# Reading an antibody interface on dUTP diphosphatase

Target, dUTP diphosphatase from Cellvibrionales: MATIKFKRLGEHGLPLPSRGNEFAAGVDMAYAGESTVIAAGQRKLLKSGFSVMLPAGHYGRIAPRSGLAYKHGIDVMAGVIDIDYRGEVGIILYNTSEKDFIVSFGDKIAQLVVEAISYASPELVDELPETDRGEGGYGSTGHSVLA

Starting antibody Fv: VH: QVQLQESGAELVRPGASVKLSCKASGYTFTLYNINWVKQRPGQGLEWIGNIEVFYDDTNYNQKFKDKATLTVDKSSNTAYIQLSSPTSEDSAVYYCTRWDGGKRYWGQGTTLTVSA VL: DIQLTQSPALMSASPGEKVTMTCSASSSIKSVYWYQQKPRSSPKPWIYLTSNLASGVPARFSGSGSGTSYSLTISSMEAEDAATYYCQQEYLPPHTFGGGTKLELK

The predicted pose of the binder on its target:
Amino acid sequence: MATIKFKRLGEHGLPLPSRGNEFAAGVDMAYAGESTVIAAGQRKLLKSGFSVMLPAGHYGRIAPRSGLAYKHGIDVMAGVIDIDYRGEVGIILYNTSEKDFIVSFGDKIAQLVVEAISYASPELVDELPETDRGEGGYGSTGHSVLA
Amino acid sequence: QVQLQESGAELVRPGASVKLSCKASGYTFTLYNINWVKQRPGQGLEWIGNIEVFYDDTNYNQKFKDKATLTVDKSSNTAYIQLSSPTSEDSAVYYCTRWDGGKRYWGQGTTLTVSA
Amino acid sequence: DIQLTQSPALMSASPGEKVTMTCSASSSIKSVYWYQQKPRSSPKPWIYLTSNLASGVPARFSGSGSGTSYSLTISSMEAEDAATYYCQQEYLPPHTFGGGTKLELK
Repeated sequence: MATIKFKRLGEHGLPLPSRGNEFAAGVDMAYAGESTVIAAGQRKLLKSGFSVMLPAGHYGRIAPRSGLAYKHGIDVMAGVIDIDYRGEVGIILYNTSEKDFIVSFGDKIAQLVVEAISYASPELVDELPETDRGEGGYGSTGHSVLA
Repeated sequence: QVQLQESGAELVRPGASVKLSCKASGYTFTLYNINWVKQRPGQGLEWIGNIEVFYDDTNYNQKFKDKATLTVDKSSNTAYIQLSSPTSEDSAVYYCTRWDGGKRYWGQGTTLTVSA
Repeated sequence: DIQLTQSPALMSASPGEKVTMTCSASSSIKSVYWYQQKPRSSPKPWIYLTSNLASGVPARFSGSGSGTSYSLTISSMEAEDAATYYCQQEYLPPHTFGGGTKLELK
């Protein structure tokens, strides 16, 4: 079974990132910096305190935590972590709400989802093969199973 | 190794603005905040404020909001505290610090003396 | 602002005595940090995240607590432990310190 390897940066005492349970898609990522405020409508790059090595054939995606998104309007901007990135994992939080959001050391602020990906090379072609859908996107195959 | 090298002791007259420095080394300067702490002789520690170096954002203890101005020079990895209109109450040791969740690194302290 | 109140402000202990000092927060916090300071020296990191000893700190020291109530304990006082101990919170700005507990050798 593939593993996600984490390297601790600095001397913070945060535990190894982990899943909330065996079925959780992402590994919870905590804030490793001094408490700070993300003002209403603003964004900040937050420290995770770790760098990561992802398994072959995967990339990392920093994803929002549903509780923060729903209760506090906190989203994640960007968040693609390429397999060869060895810098500190940064978490860009965007505060969509009208209230300031306080982030304290050790708060779980995002999750890391390790996603399998194809590295298929782009190729320019003159034509694409025909399909039943053709150019008829946006409901071209019908709007109901009750045709 | 993380090091915070503070400027030397200062003797100033009341009202003569003063600027103390803290040169950081051994880490990536923009990735950590710099905090300033005041200690008067025989008294405890007071958190003055910090500067979020990446953003140039400052956070002040309200007590010091009109007294202290925190700045950084990213090109020289140096943080500054400027004290406006110093009085005898500002005579103290001023520490710069960096915190990383587990350990706070302290400069050696700069003694400021404001003489009448 | 979160205020930290240290008790006692001053205490004495003989070699071998158990020492306990407290740090109380005006509202709930997640952890405290302790510093040891001796005269003419900068404060030294002593205990972080409530209970973890900083590098070089003797095992006779321990930290505990949660919520609003925290403590530092020395299981058996030694002469070198005479110092002033400060607690600090890093939970909410301003990152306040307690007033200190001065521990003297009796």

Binder residues are labelled VH or VL and numbered sequentially along each chain. All structures and binding outcomes here come from computation, not measurement.

The site combines loops and strands. Target E34 forms hydrogen bonds with VH N33, N35 and N50 and lies against VH W99 and VL H95. Target K44 forms salt bridges with VH E52 and D57, while target D107 pairs with VL K30. VH D100 meets target E11, and VH L31 meets target K47.

Each round mutates the reference, the best design so far, beginning with the starting Fv.

## Around target E34 and E11

Q: What follows from VH L31V + VL H95F?

A: Computed binding goes up, and this design becomes the reference. VL F95 keeps the histidine's contact with target E34 and adds S35, while VH V31 loses a backbone hydrogen bond to target K47. The phenyl ring may fill its space better, but neither mutation is tested alone.

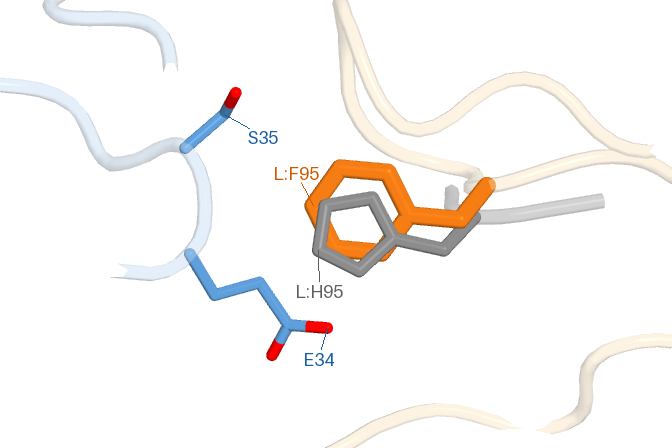
VL H95F beside target E34 and S35, with the old side chain gray, the new one orange and target residues blue. These views use one predicted model apiece and draw its polar contacts as dashes; the text follows the consensus of the predictions, so the two can differ.

Q: How does VH D100N, an acid-to-amide change in CDR-H3, fare?

A: Predicted binding is about the same, so the reference stays. Asparagine removes a negative charge near target E11 but gives up packing there and a hydrogen bond to its backbone. These effects may cancel, although the pose also shifts.

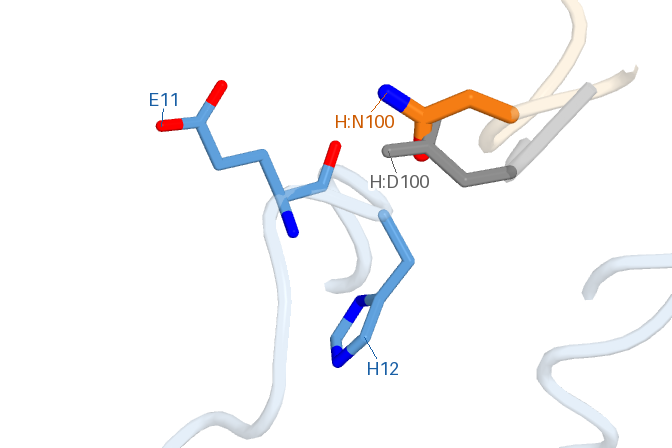
VH D100N with target E11 and H12.

Q: What happens next door with VH G101E?

A: The modelled interaction gets much weaker. Glycine only grazes the target, whereas glutamate lies against target G10, E11 and H12 and hydrogen-bonds to the backbone of the latter two. VH D100, however, loses its hold on target E11. The binder loop may need glycine's small size or flexibility.

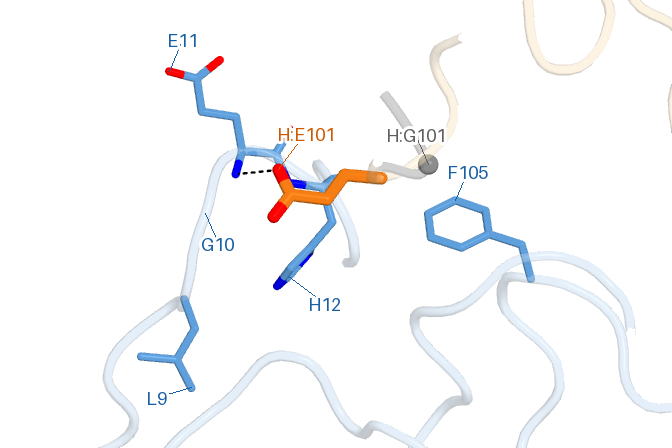
VH G101E with target L9, G10, E11, H12 and F105.

## Target K44, S104 and the E11 loop

Q: What is the effect of VH E52L + VL Y91K?

A: The pair is computed to be unfavorable. Leucine rests against target K47 but cannot replace glutamate's salt bridge to target K44 or hydrogen bond to T36. VL K91 keeps a backbone hydrogen bond to target S35 while losing tyrosine's contacts with S104. Either loss could matter.

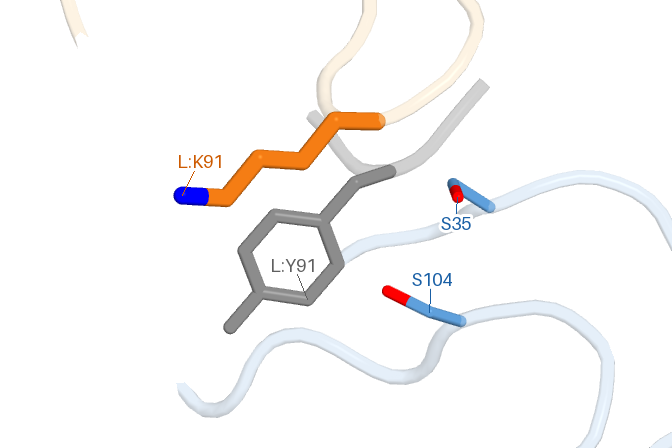
VL Y91K with target S35 and S104.

Q: How does VH D100H compare with the reference?

A: It is predicted to bind better and is carried forward. Histidine lies along target G10, E11 and H12, hydrogen-bonding to the backbone of the latter two. Unlike asparagine, it removes the negative charge while still holding this loop, a plausible reason for the gain. The pose shifts, and VH D57 replaces VH E52 as the partner of target K44.

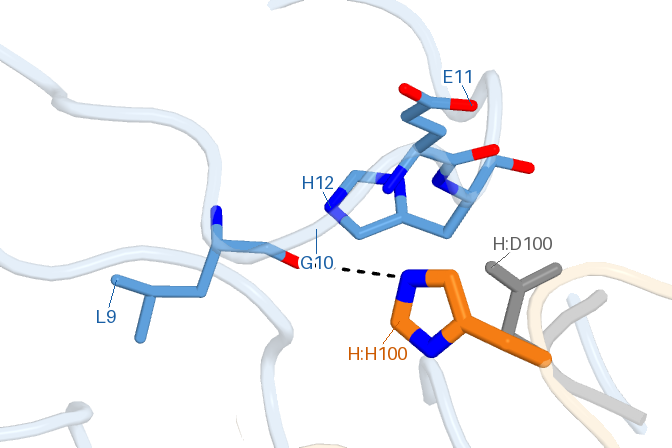
VH D100H with target L9, G10, E11 and H12.

## The surface from target G33 to F105 and D107

Q: What does VH F54L + VH W99F do?

A: Computed binding is essentially unchanged, and neither mutation is kept. VH F99 retains target G33, E34 and F105 but loses A32, which the larger tryptophan reaches. At VH 54, both side chains make only glancing contact.

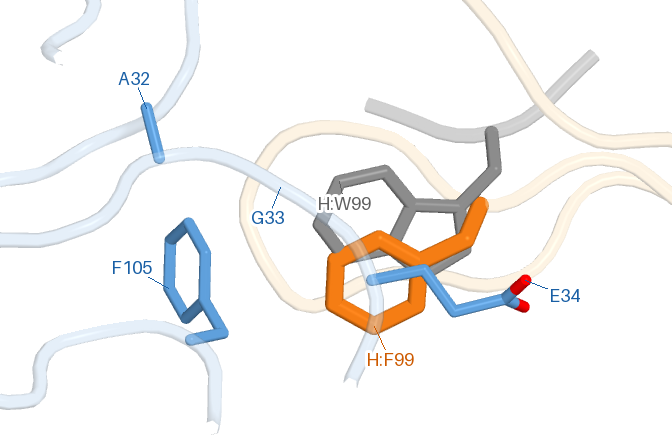
VH W99F with target A32, G33, E34 and F105.

Q: How does VH T30G + VL Y91R turn out?

A: The design is predicted to bind worse. Arginine trades tyrosine's packing against target I102 for hydrogen bonds to target S104 and a salt bridge with D107. Glycine gives up a faint contact with target K47. The new polar contacts may not repay the lost hydrophobic one, or glycine may loosen CDR-H1.

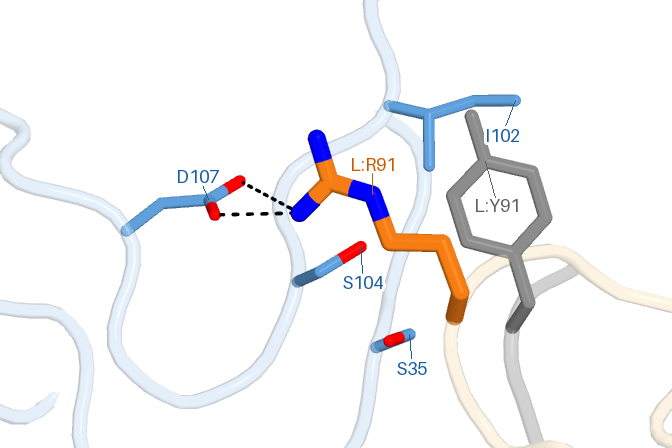
VL Y91R with target S35, I102, S104 and D107.

Q: What about VH W99F alone?

A: Computed binding goes down. The smaller ring again misses target A32, and VH H100 loses its hydrogen bond to the backbone of target H12. Tryptophan's breadth appears useful, and the comparison suggests that VH F54L offsets this cost in the earlier pair.

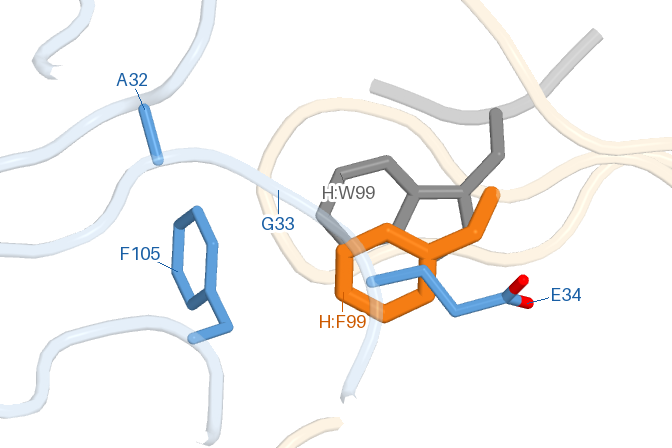
VH W99F beside target A32, G33, E34 and F105.

Q: What results from VH W99V + VH G101T + VL K30Y?

A: The combination is computed to be highly unfavorable, and no reliable binding pose emerges. It removes the tryptophan covering target E34 and F105, a flexible glycine, and the lysine paired with target D107. Their separate costs cannot be resolved.

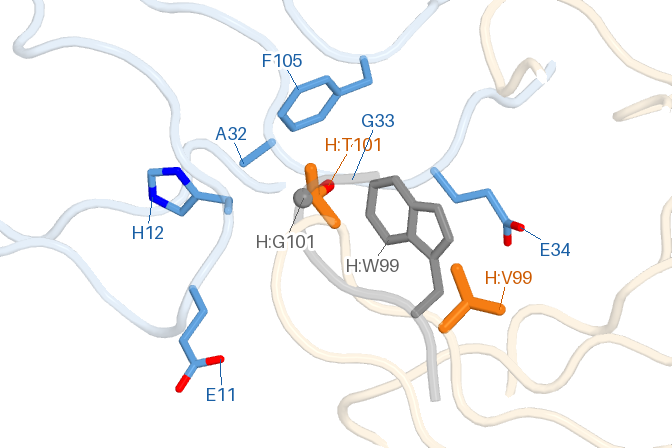
VH W99V + VH G101T with target E11, H12, A32, G33, E34 and F105.

## The target L45 strand and the surroundings of E34

Q: Where does VH Y55D + VH G101P lead?

A: The modelled interaction gets weaker. Tyrosine spans target L45, L46 and K47, but the shorter aspartate reaches only L45. Proline settles against target F105, while VH W99 loses that contact and VH N33 loses its hydrogen bond to target E34. Reduced strand coverage and a stiffer CDR-H3 are both possible causes.

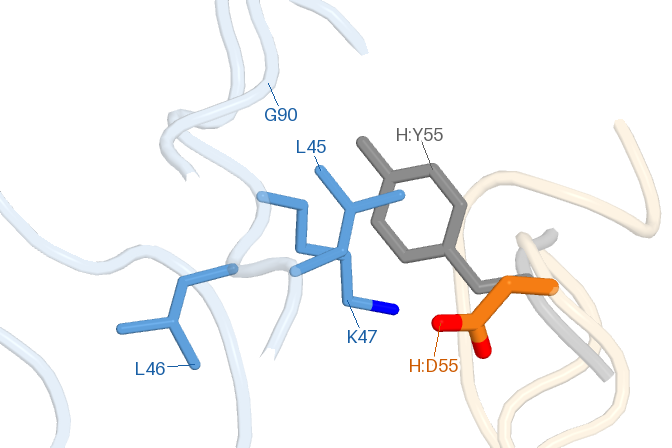
VH Y55D with target L45, L46, K47 and G90.

Q: How does VH N35D + VH W99I + VL L92I perform?

A: It is predicted to bind far worse, with no dependable placement on the target. Aspartate puts a negative charge where asparagine hydrogen-bonds to acidic target E34, which could cause repulsion. The VH 99 ring also disappears, and the side chain facing target I102 changes shape, so the blame cannot be assigned.

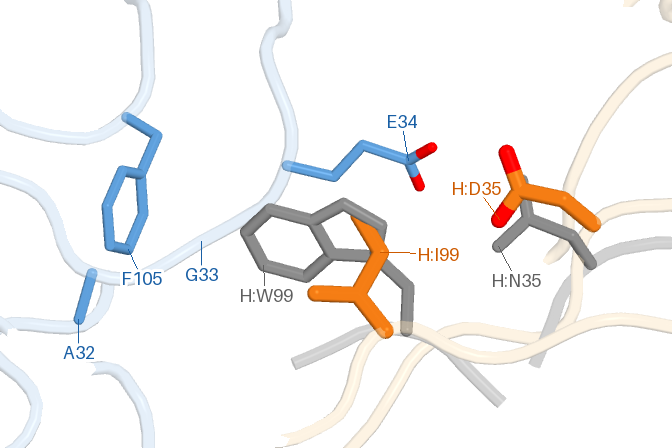
VH N35D + VH W99I with target A32, G33, E34 and F105.

Q: And the opposite charge, in VH N35K + VL P93A?

A: Computed binding drops sharply, and the pose is again uncertain. Lysine could in principle pair with target E34, but both rounds at VH 35 fit a need for a compact, neutral amide. Losing VL P93, which only brushes the target, might also reshape CDR-L3.

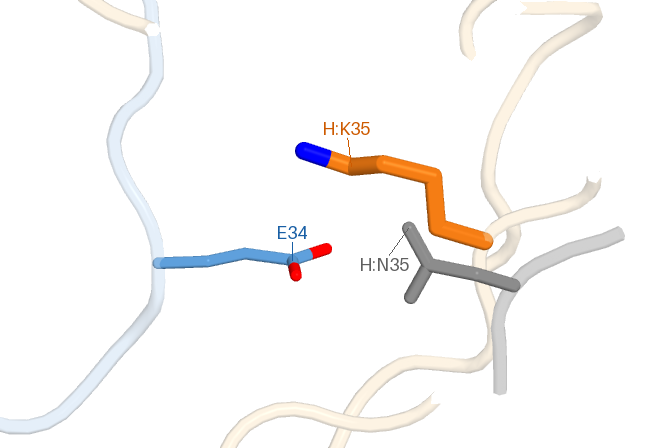
VH N35K with target E34.

## The edges near target L9, I102 and K47

Q: What does an aromatic ring do in VH G101Y?

A: The modelled interaction becomes far weaker. Tyrosine reaches target L9, H12 and A32 and hydrogen-bonds to E88, well beyond glycine's light touch. Yet the pose shifts, with VH Y55 losing target L45 and VH H100 losing target G10. As with glutamate, a side chain here seems to disturb its neighbors.

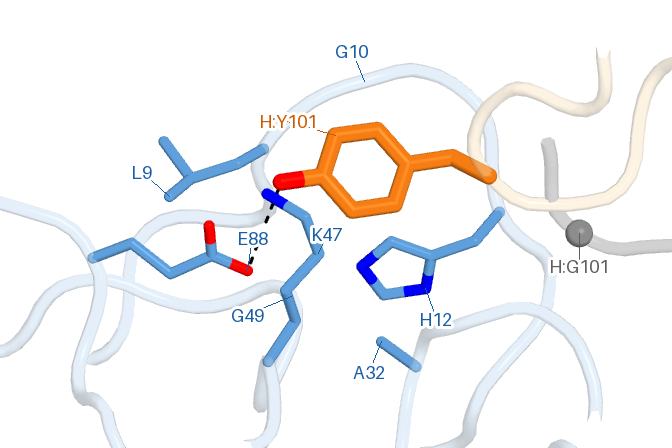
VH G101Y with target residues including L9, H12, A32 and E88.

Q: What comes of removing a hydroxyl through VL Y91F?

A: Predicted binding holds roughly level, and the reference keeps tyrosine. Both rings lie against target I102, suggesting that the hydroxyl contributes little.

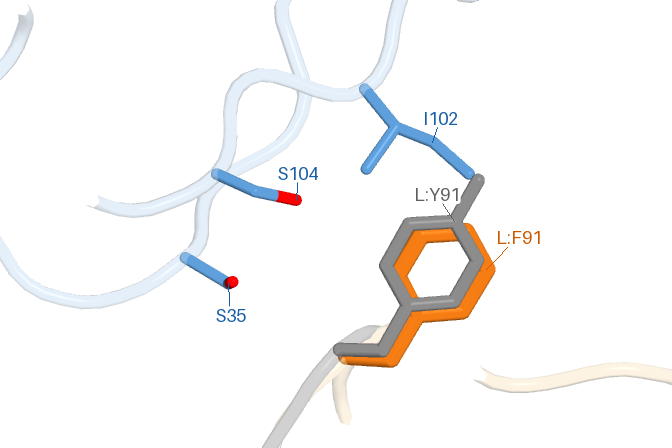
VL Y91F with target S35, I102 and S104.

Q: What is the outcome of VH V31I + VH G102A?

A: Computed binding goes down steeply. Isoleucine firms up valine's faint contacts with target L9 and G10 and gains a backbone hydrogen bond to K47. Alanine skims target E11 and H12, where glycine skims F105. Meanwhile VH W99 loses target G33 and F105, and VH N33 loses its hydrogen bond to target E34. A distorted CDR-H3 could explain this, though alanine is not tested alone.

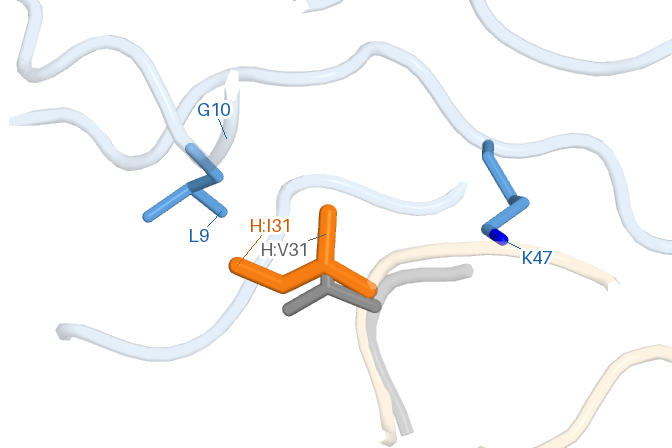
VH V31I with target L9, G10 and K47.

Q: How does VH V31L + VH Y55N + VH H100S fare?

A: The set is computed to be favorable and becomes the reference. The restored leucine meets target L9 and regains its backbone hydrogen bond to K47. Asparagine covers less strand than tyrosine but hydrogen-bonds to the backbone of target L45. Serine gives up histidine's packing yet keeps the hydrogen bond to the backbone of target E11, which VH Y32 now also engages. VH E52 recovers target T36 and K44. No single mutation can take the credit.

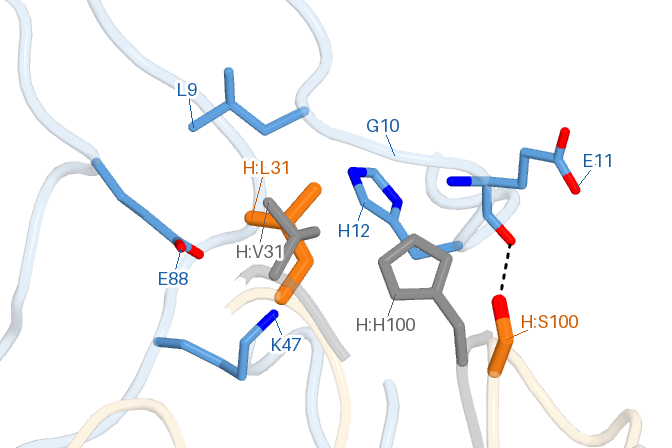
VH V31L + VH H100S with target L9, G10, E11, H12, K47 and E88.

## The whole interface

This last reference is the best design overall: VH: QVQLQESGAELVRPGASVKLSCKASGYTFTLYNINWVKQRPGQGLEWIGNIEVFNDDTNYNQKFKDKATLTVDKSSNTAYIQLSSPTSEDSAVYYCTRWSGGKRYWGQGTTLTVSA VL: DIQLTQSPALMSASPGEKVTMTCSASSSIKSVYWYQQKPRSSPKPWIYLTSNLASGVPARFSGSGSGTSYSLTISSMEAEDAATYYCQQEYLPPFTFGGGTKLELK

It differs from the start by VH Y55N + VH D100S + VL H95F and is predicted to bind far better, with a confidently modelled interface.

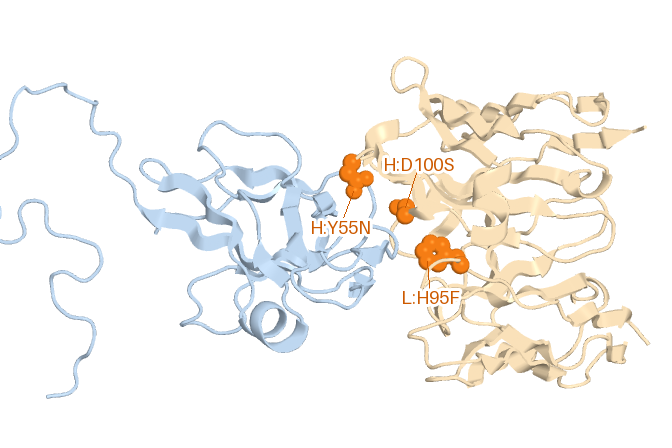
The final complex, with the target pale blue, the binder pale orange and side chains that differ from the start as orange spheres.

The predictions favor surrounding target E34 with neutral amides at VH 33, 35 and 50, tryptophan at VH 99 and phenylalanine at VL 95. In the final model, VH R104 adds a salt bridge to it. Complementary charges flank this center, with VH E52 and D57 facing target K44 and VL K30 facing target D107.

At VH 100, they favor an uncharged side chain that hydrogen-bonds to the backbone of target E11, since removing the charge alone brings no computed gain. The best design also places an aromatic VL 91 and VL L92 against target I102, with VH F54 and N55 along the target L45 strand.

The predictions argue against shrinking VH W99 or replacing VH G101, even when new contacts appear. On the less direct evidence of combined mutations, they also discourage charges at VH 35 or VL 91 and the loss of VH E52 or G102.